Scientist: The target is a ribbon-helix-helix domain-containing protein from Rhodospirillales: MSGHAGQVMQIRNVKINGRRTSIRLEPTLWDAIEDICRREGLGLDDLCNRVAAERPASNFTSSLRCWVVDYYRGTLAAA

The starting binder is this nanobody, numbered sequentially along its chain: EVQLVESGGGVVQPGGSLRLSCVASRILVSRTAMAWYRQTPGNQRDWLATIYARGLLQYADSVKGRFTVSRDNAKNTVYLQMNSLRPEDTALYYCRDEKNGYWGQGTLVTVSS

A model of the two together, with the target as the first chain:
Amino acid sequence: MSGHAGQVMQIRNVKINGRRTSIRLEPTLWDAIEDICRREGLGLDDLCNRVAAERPASNFTSSLRCWVVDYYRGTLAAA
Amino acid sequence: EVQLVESGGGVVQPGGSLRLSCVASRILVSRTAMAWYRQTPGNQRDWLATIYARGLLQYADSVKGRFTVSRDNAKNTVYLQMNSLRPEDTALYYCRDEKNGYWGQGTLVTVSS
């Protein structure tokens, strides 16, 4: 899917802190997350738990997007 | 089954150093994100540091500059070098396989005078 407004969002369920959480993201972001998991040897639930613990902002989806951007920019270690 | 065995914990004075080891079996630390956590009684486990499969390092703010994570792929071992230790660093320390969700048994670090 392109990055244009109006992309069909995809919902996936993940387990964060022992609870099922529904996350809605653009397909391009899910593709990026899967790529990171493959490259770095992470599980999806564990990536999400990492993001939730490190960035306990009220908007988890925004934190996850920022984490993905920081990964590709090479700035995760700046935390 | 995956096994993670931590060692290197002990009693140390404030300002001291310890090096923890985590030996893994049935996974390759070179292909698996590996992390260190710690836990005090009555609290959740706190994330400290991660070494990702491709070598990227990430640290919690509370330990940045004092703790260093590293690995030796030939020994299939991950390390946590802890410097400038403080009494609040007293905890049970765990390594974790961030791909498959396996935990080690933990190694106790006590920082007291």

Colleague: All the structures and binding effects we discuss are computed predictions rather than measurements.

Scientist: The first candidate is Q58Y. In the binder's CDR2 loop, Q58 hydrogen-bonds to target E54 and rests against target L76. How does the mutation affect binding?

Colleague: Predicted binding suffers badly, and no reliable pose emerges. A bulky ring may fit poorly where the slimmer amide makes its hydrogen bond. The starting design remains the running best.

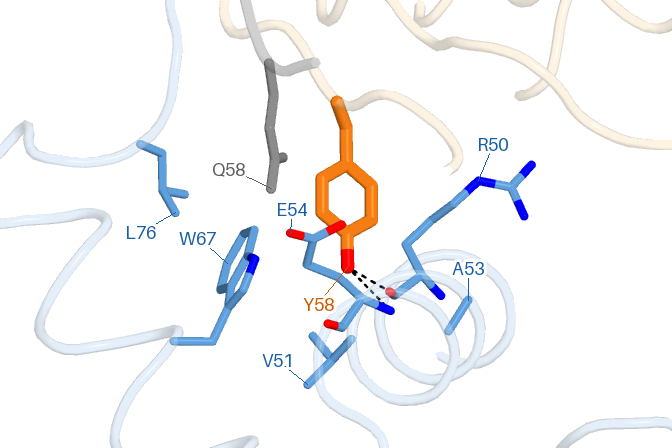
Q58Y near target E54, W67 and L76, with the old side chain gray, the new one orange and target residues blue. In every panel, a dashed line is a polar contact in that particular model; the description keeps to bonds found in a majority of the models.

Scientist: Binder Y52 lies against target E40 and L42. What is the expected effect of Y52F?

Colleague: It is expected to enhance binding, and is carried forward. F52 keeps both contacts and adds target R50, although binder K64 loses its hydrogen bond to the backbone of target A79. In this pose, the ring may settle more easily without its hydroxyl.

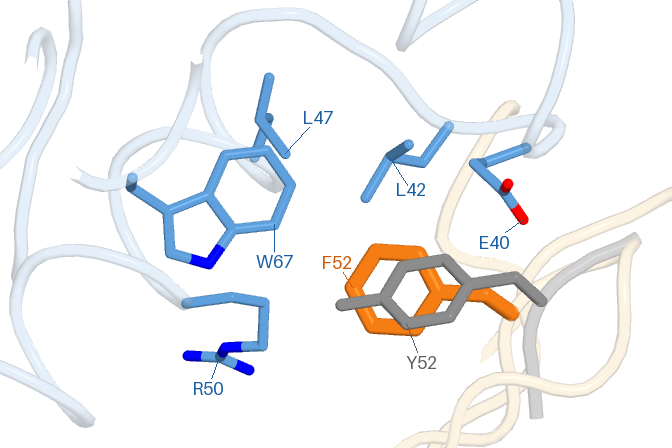
Y52F with target E40, L42 and R50.

Scientist: In CDR3, binder E98 forms a salt bridge with target R50 and a backbone hydrogen bond with target G43, and touches the target's like-charged D46. Would E98D bind better or worse than the running best?

Colleague: Worse, by prediction. D98 keeps the salt bridge and stays beside D46, but the G43 bond disappears, as does one from binder Q58 to the R50 backbone. Perhaps the shorter side chain tugs the loop out of place.

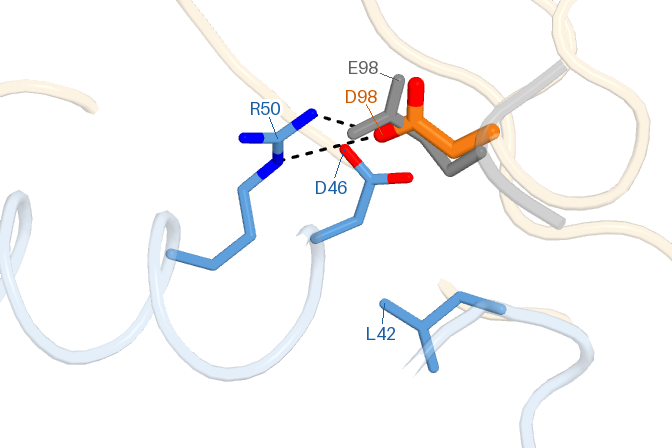
E98D with target L42, D46 and R50.

Scientist: Binder R96 makes a salt bridge with target D46. How would you characterise R96S?

Colleague: Unfavourable: modelled binding suffers. S96 finds no lasting contact, and binder Q58 loses its hold on target R50. Serine presumably lacks both the reach and the charge to pair with D46.

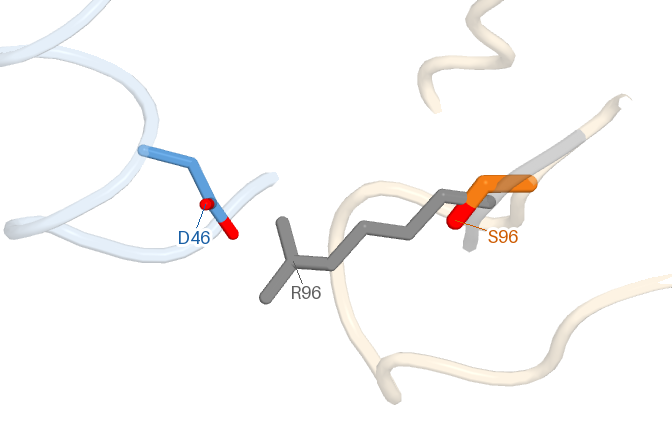
R96S with target D46.

Scientist: In CDR1, binder A33 bonds backbone to backbone with target E40 and G41 and touches L42. What should I expect from A33V?

Colleague: Sharply diminished binding is predicted, with no dependable pose. Where two backbones come this close, there is probably too little room for branched valine.

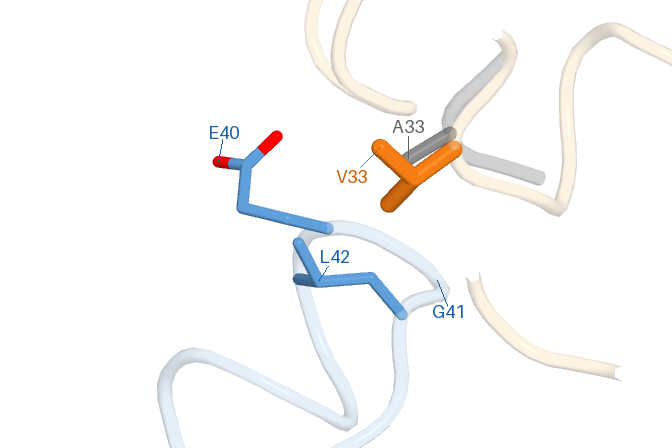
A33V laid onto the earlier pose, with target E40, G41 and L42.

Scientist: Binder R54 contacts target E40, partly through a backbone hydrogen bond, and sits near the target's positive R39. Is R54Q better or worse?

Colleague: Far worse in the prediction, which cannot place the binder with confidence. Removing a like-charge pairing might seem helpful, so the contacts don't readily explain this.

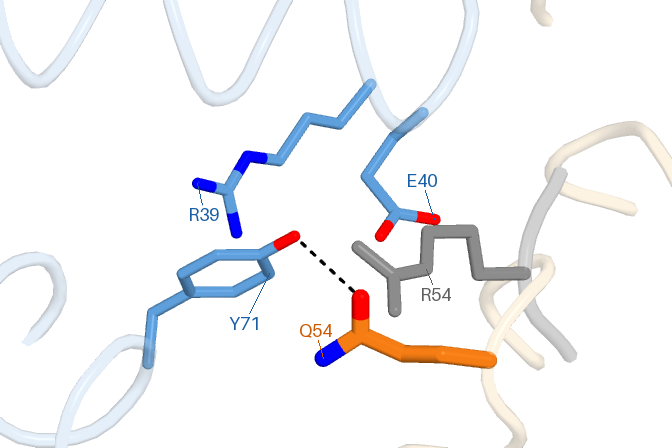
R54Q with target R39, E40 and Y71.

Scientist: Binder L56 nestles against target L76 and A78. What does L56D do?

Colleague: Computed binding suffers greatly, and the pose becomes uncertain. A carboxylate would likely give up water here without finding a partner among these nonpolar side chains.

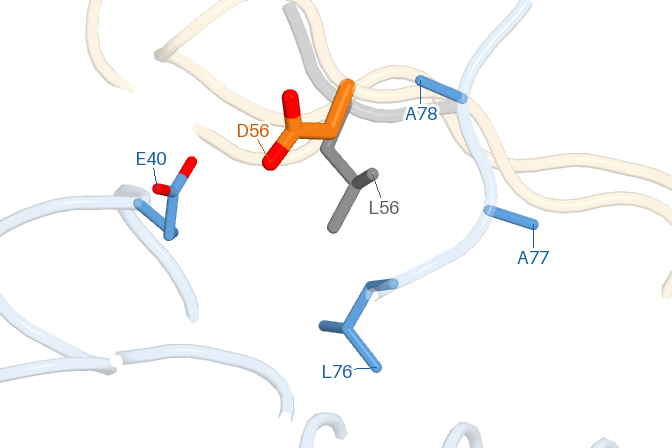
L56D laid onto the earlier pose, with target L76, A77 and A78.

Scientist: Binder A53 sits against target E40, held by backbone hydrogen bonds. What is expected of A53K?

Colleague: It is expected to diminish binding greatly, leaving no convincing pose. Lysine could attract E40 in principle, but its length may disrupt the close backbone approach.

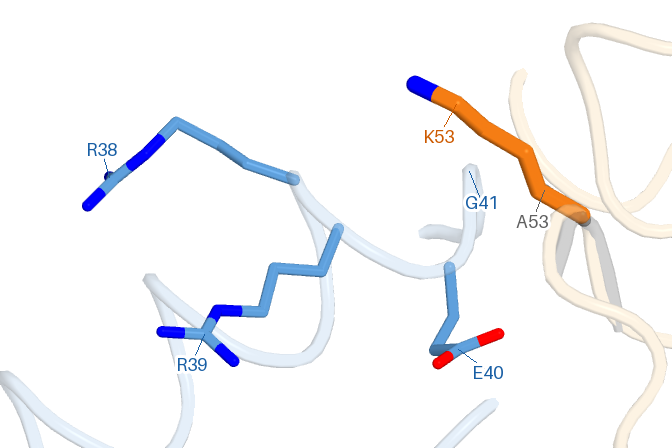
A53K with target R38, R39, E40 and G41.

Scientist: Binder R31, in CDR1, only grazes target G41. How does R31Y compare with the running best?

Colleague: It is predicted to bind far worse, with no settled pose. So slight a contact doesn't explain the loss; loop shape or charge might matter.

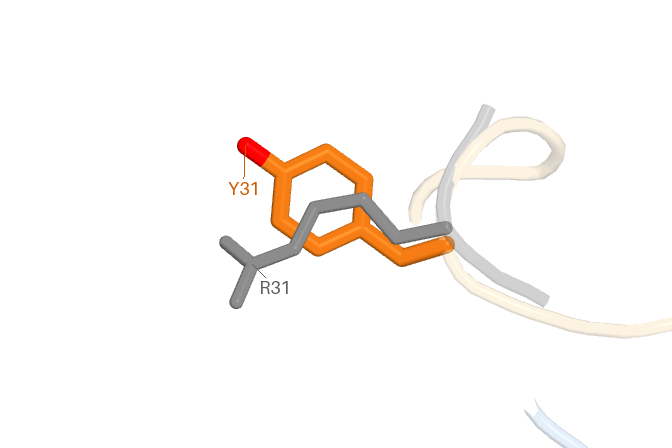
R31Y laid onto the earlier pose, with no target residue close enough to draw.

Scientist: What is the effect of L56Y, replacing the binder leucine that meets target L76 and A78?

Colleague: Strongly unfavourable for predicted binding, and no trustworthy pose results. Tyrosine offers plenty of nonpolar surface, but its rigid ring may be the wrong shape for this patch.

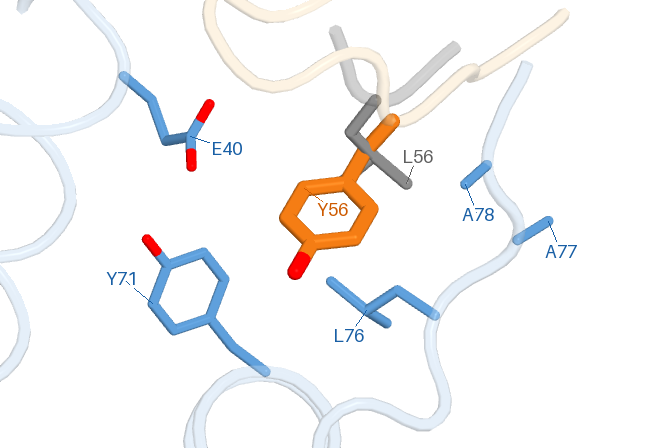
L56Y with target Y71, L76 and A78.

Scientist: Binder F52 touches target E40, L42 and R50, while binder L57 touches target A79. What do you expect from F52I/L57Y?

Colleague: Much weaker binding is expected, without a reliable pose. Losing the flat ring at 52 or adding bulk at 57 could be responsible; this candidate cannot separate them.

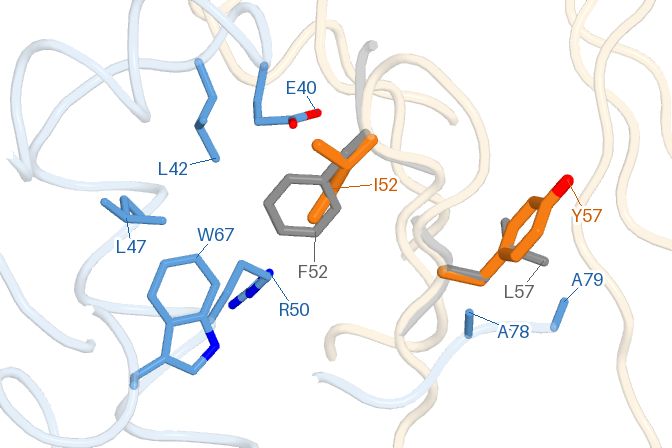
F52I/L57Y laid onto the earlier pose, with target E40, L42, R50 and A79.

Scientist: Would L56V, shortening the binder side chain beside target L76 and A78, do better or worse?

Colleague: Far worse, as modelled, and the binder's placement is unclear. Valine may fall short of the patch. With aspartate and tyrosine also disfavoured, the position seems to need leucine's shape as well as its hydrophobicity.

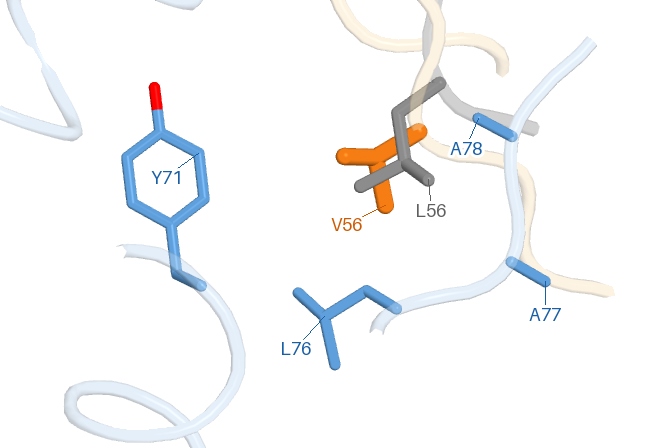
L56V with target Y71, L76 and A78.

Scientist: A33G removes the methyl from the binder residue that touches target L42 and bonds to the E40 and G41 backbones. What is its effect?

Colleague: Favourable: predicted binding improves, making A33G/Y52F the running best. G33 keeps the backbone bonds and gives up L42, which binder E98 now touches. Glycine may ease the close approach that valine seems to obstruct.

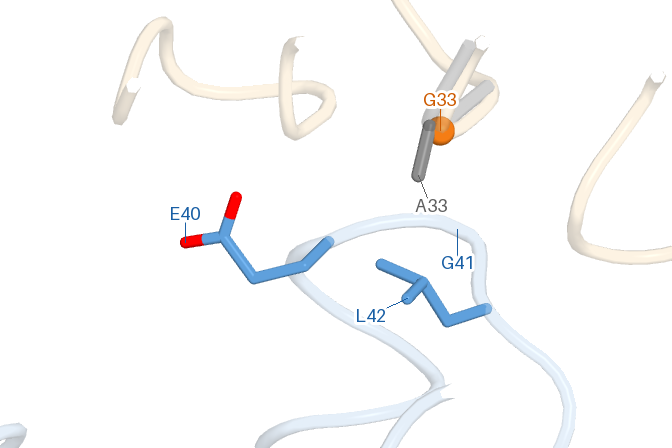
A33G with target E40, G41 and L42.

Scientist: On this background, binder E98 touches target L42 and D46, bonds to G43 and pairs with R50. What is expected of E98D here?

Colleague: It is expected to diminish binding greatly, although D98 keeps all those contacts. Binder F52 and Q58 lose target R50, while binder Y37 gains a hydrogen bond to it and F52 meets target L47. The shorter acid may draw R50 away from CDR2.

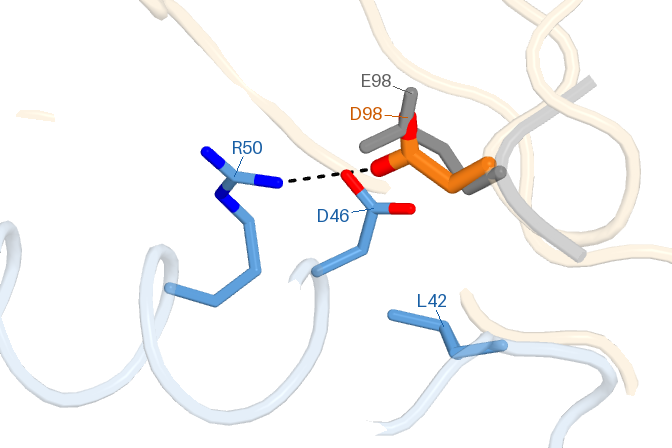
E98D on the G33 background, with target L42, D46 and R50.

Scientist: Binder G33 meets target E40 and G41 through backbone hydrogen bonds. Is G33D better or worse than the running best?

Colleague: Far worse, by prediction, with no credible pose. Aspartate probably crowds this tight spot, and it would bring a negative charge close to E40.

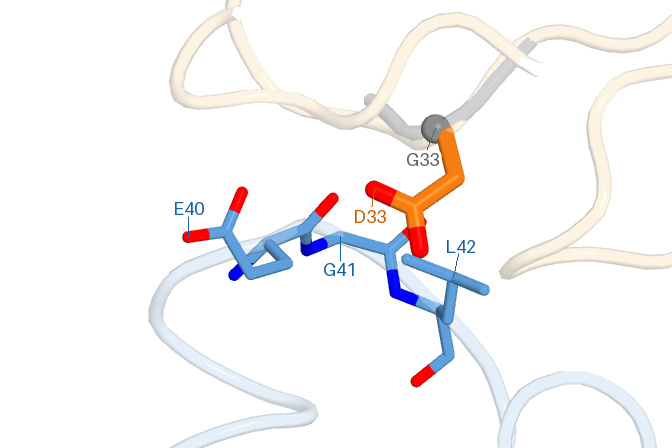
G33D laid onto the earlier pose, with target E40, G41 and L42.

Scientist: Binder F52 now lies against target E40, L42, R50 and W67, and binder E98 still engages target L42, G43, D46 and R50. How would you characterise F52Y/E98D?

Colleague: Favourable: modelled binding improves, and this becomes the running best. The pose shifts. Y52 keeps E40 and W67 and hydrogen-bonds to R50, while D98 keeps only its R50 salt bridge. Binder Y37 and T50 also gain hydrogen bonds to R50, and binder Q58 settles against target E54. Binder G33 and A53 lose their backbone-to-backbone bonds.

Since E98D with F52 fares so poorly, the restored hydroxyl appears to make the difference when D98 is present, plausibly by completing a polar network around R50.

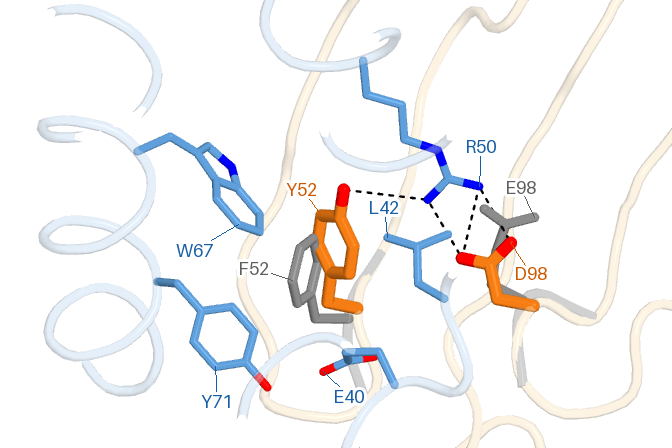
F52Y/E98D with the old binder laid onto the new pose, showing target E40, L42, R50 and W67.

Scientist: In this pose, binder L57 just brushes target A78, while binder Q58 hydrogen-bonds to target E54 and rests against it and W67. What is the expected effect of L57F/Q58N?

Colleague: Binding is expected to fall steeply. The pose moves again: F57 touches target A77 and bonds to its backbone, N58 bonds to E54 and touches target L76, and binder W47 and Y52 gain contacts. However, binder Y37 loses target R50, and binder D61 loses target A53 and P56. Those framework losses may outweigh the gains, though neither mutation can be singled out.

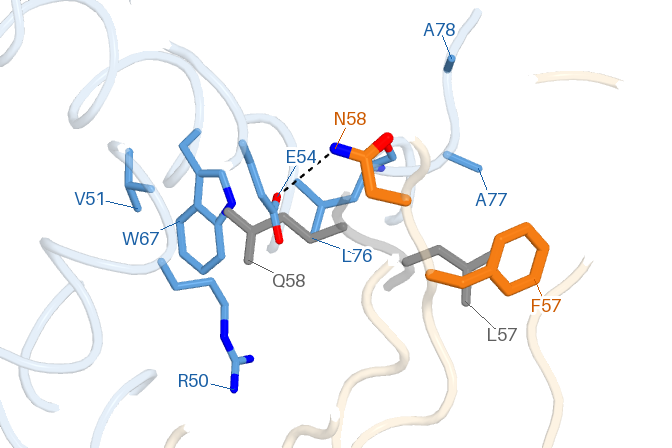
L57F/Q58N with target E54, W67, L76 and A77.

Scientist: In the running best, binder G33 and G55 make only glancing contact with target E40 and A78, respectively. Would G33L/G55D bind better or worse?

Colleague: Far worse is the prediction, and no clear pose forms. Leucine may be too large at 33, as valine and aspartate seem to be, but replacing the flexible G55 could also distort CDR2.

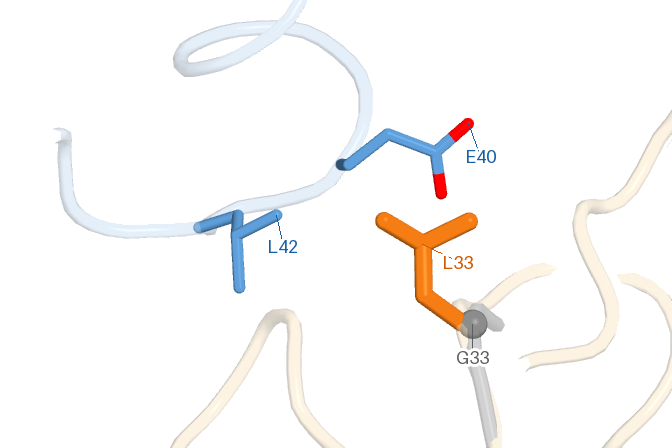
G33L laid onto the earlier pose, with target E40 and L42.

Scientist: Binder R54 now leans on target Y71 and T75, still near R39, and binder Q58 engages target E54 and W67. What does R54Q/Q58L do?

Colleague: Predicted binding suffers severely, with no dependable pose. Leucine cannot replace glutamine's side-chain hydrogen bonding, and R54Q alone is disfavoured on an earlier background, so either or both may contribute.

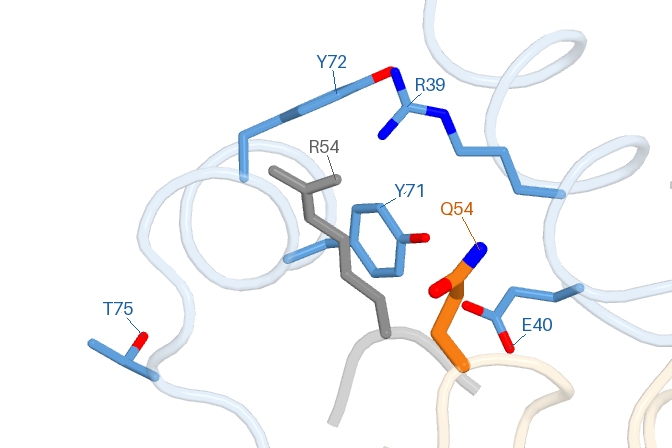
R54Q with target R39, Y71 and T75.

Scientist: Which design comes out best overall?

Colleague: The one carrying A33G/E98D, with position 52 back at its original tyrosine. It is predicted to bind far better than the start, and its interface is modelled with confidence. Its sequence is: EVQLVESGGGVVQPGGSLRLSCVASRILVSRTGMAWYRQTPGNQRDWLATIYARGLLQYADSVKGRFTVSRDNAKNTVYLQMNSLRPEDTALYYCRDDKNGYWGQGTLVTVSS

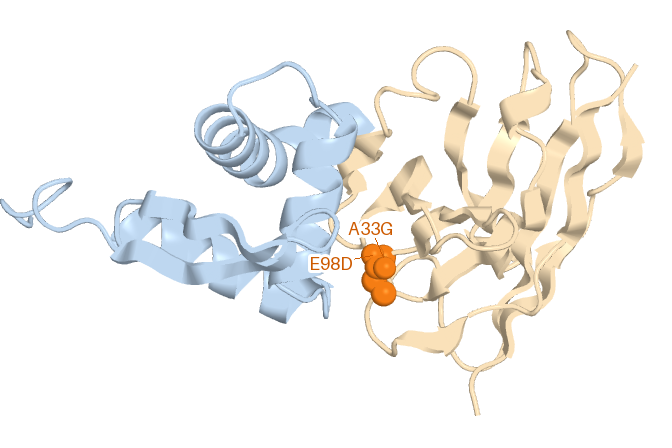
The whole final complex, with the target pale blue, the binder pale orange and the A33G/E98D changes as orange spheres.

Scientist: What does this target want from a binder?

Colleague: The predictions favour surrounding target R50 with polar partners: a short acid at binder 98 and hydroxyls from binder Y37, T50 and Y52, with W47 packed alongside. Positions 52 and 98 are best chosen together, since aspartate is favoured with tyrosine but disfavoured with phenylalanine. Binder R96 supplies a long, positive partner for target D46.

In CDR2, they favour leucine at 56 against target W67 and Y71, glutamine at 58 bonding to target E54, arginine at 54 against target Y71 and T75, and a small alanine at 53 beside target E40. In the framework, binder D61 holds target A53 and P56.

They also favour glycine at binder 33 and keeping R31, despite its scant contact. They argue against anything larger than alanine at 33, lysine at 53, a charged, shorter or aromatic residue at 56, a bulky ring at 58, and stripping the charge from 54 or 96.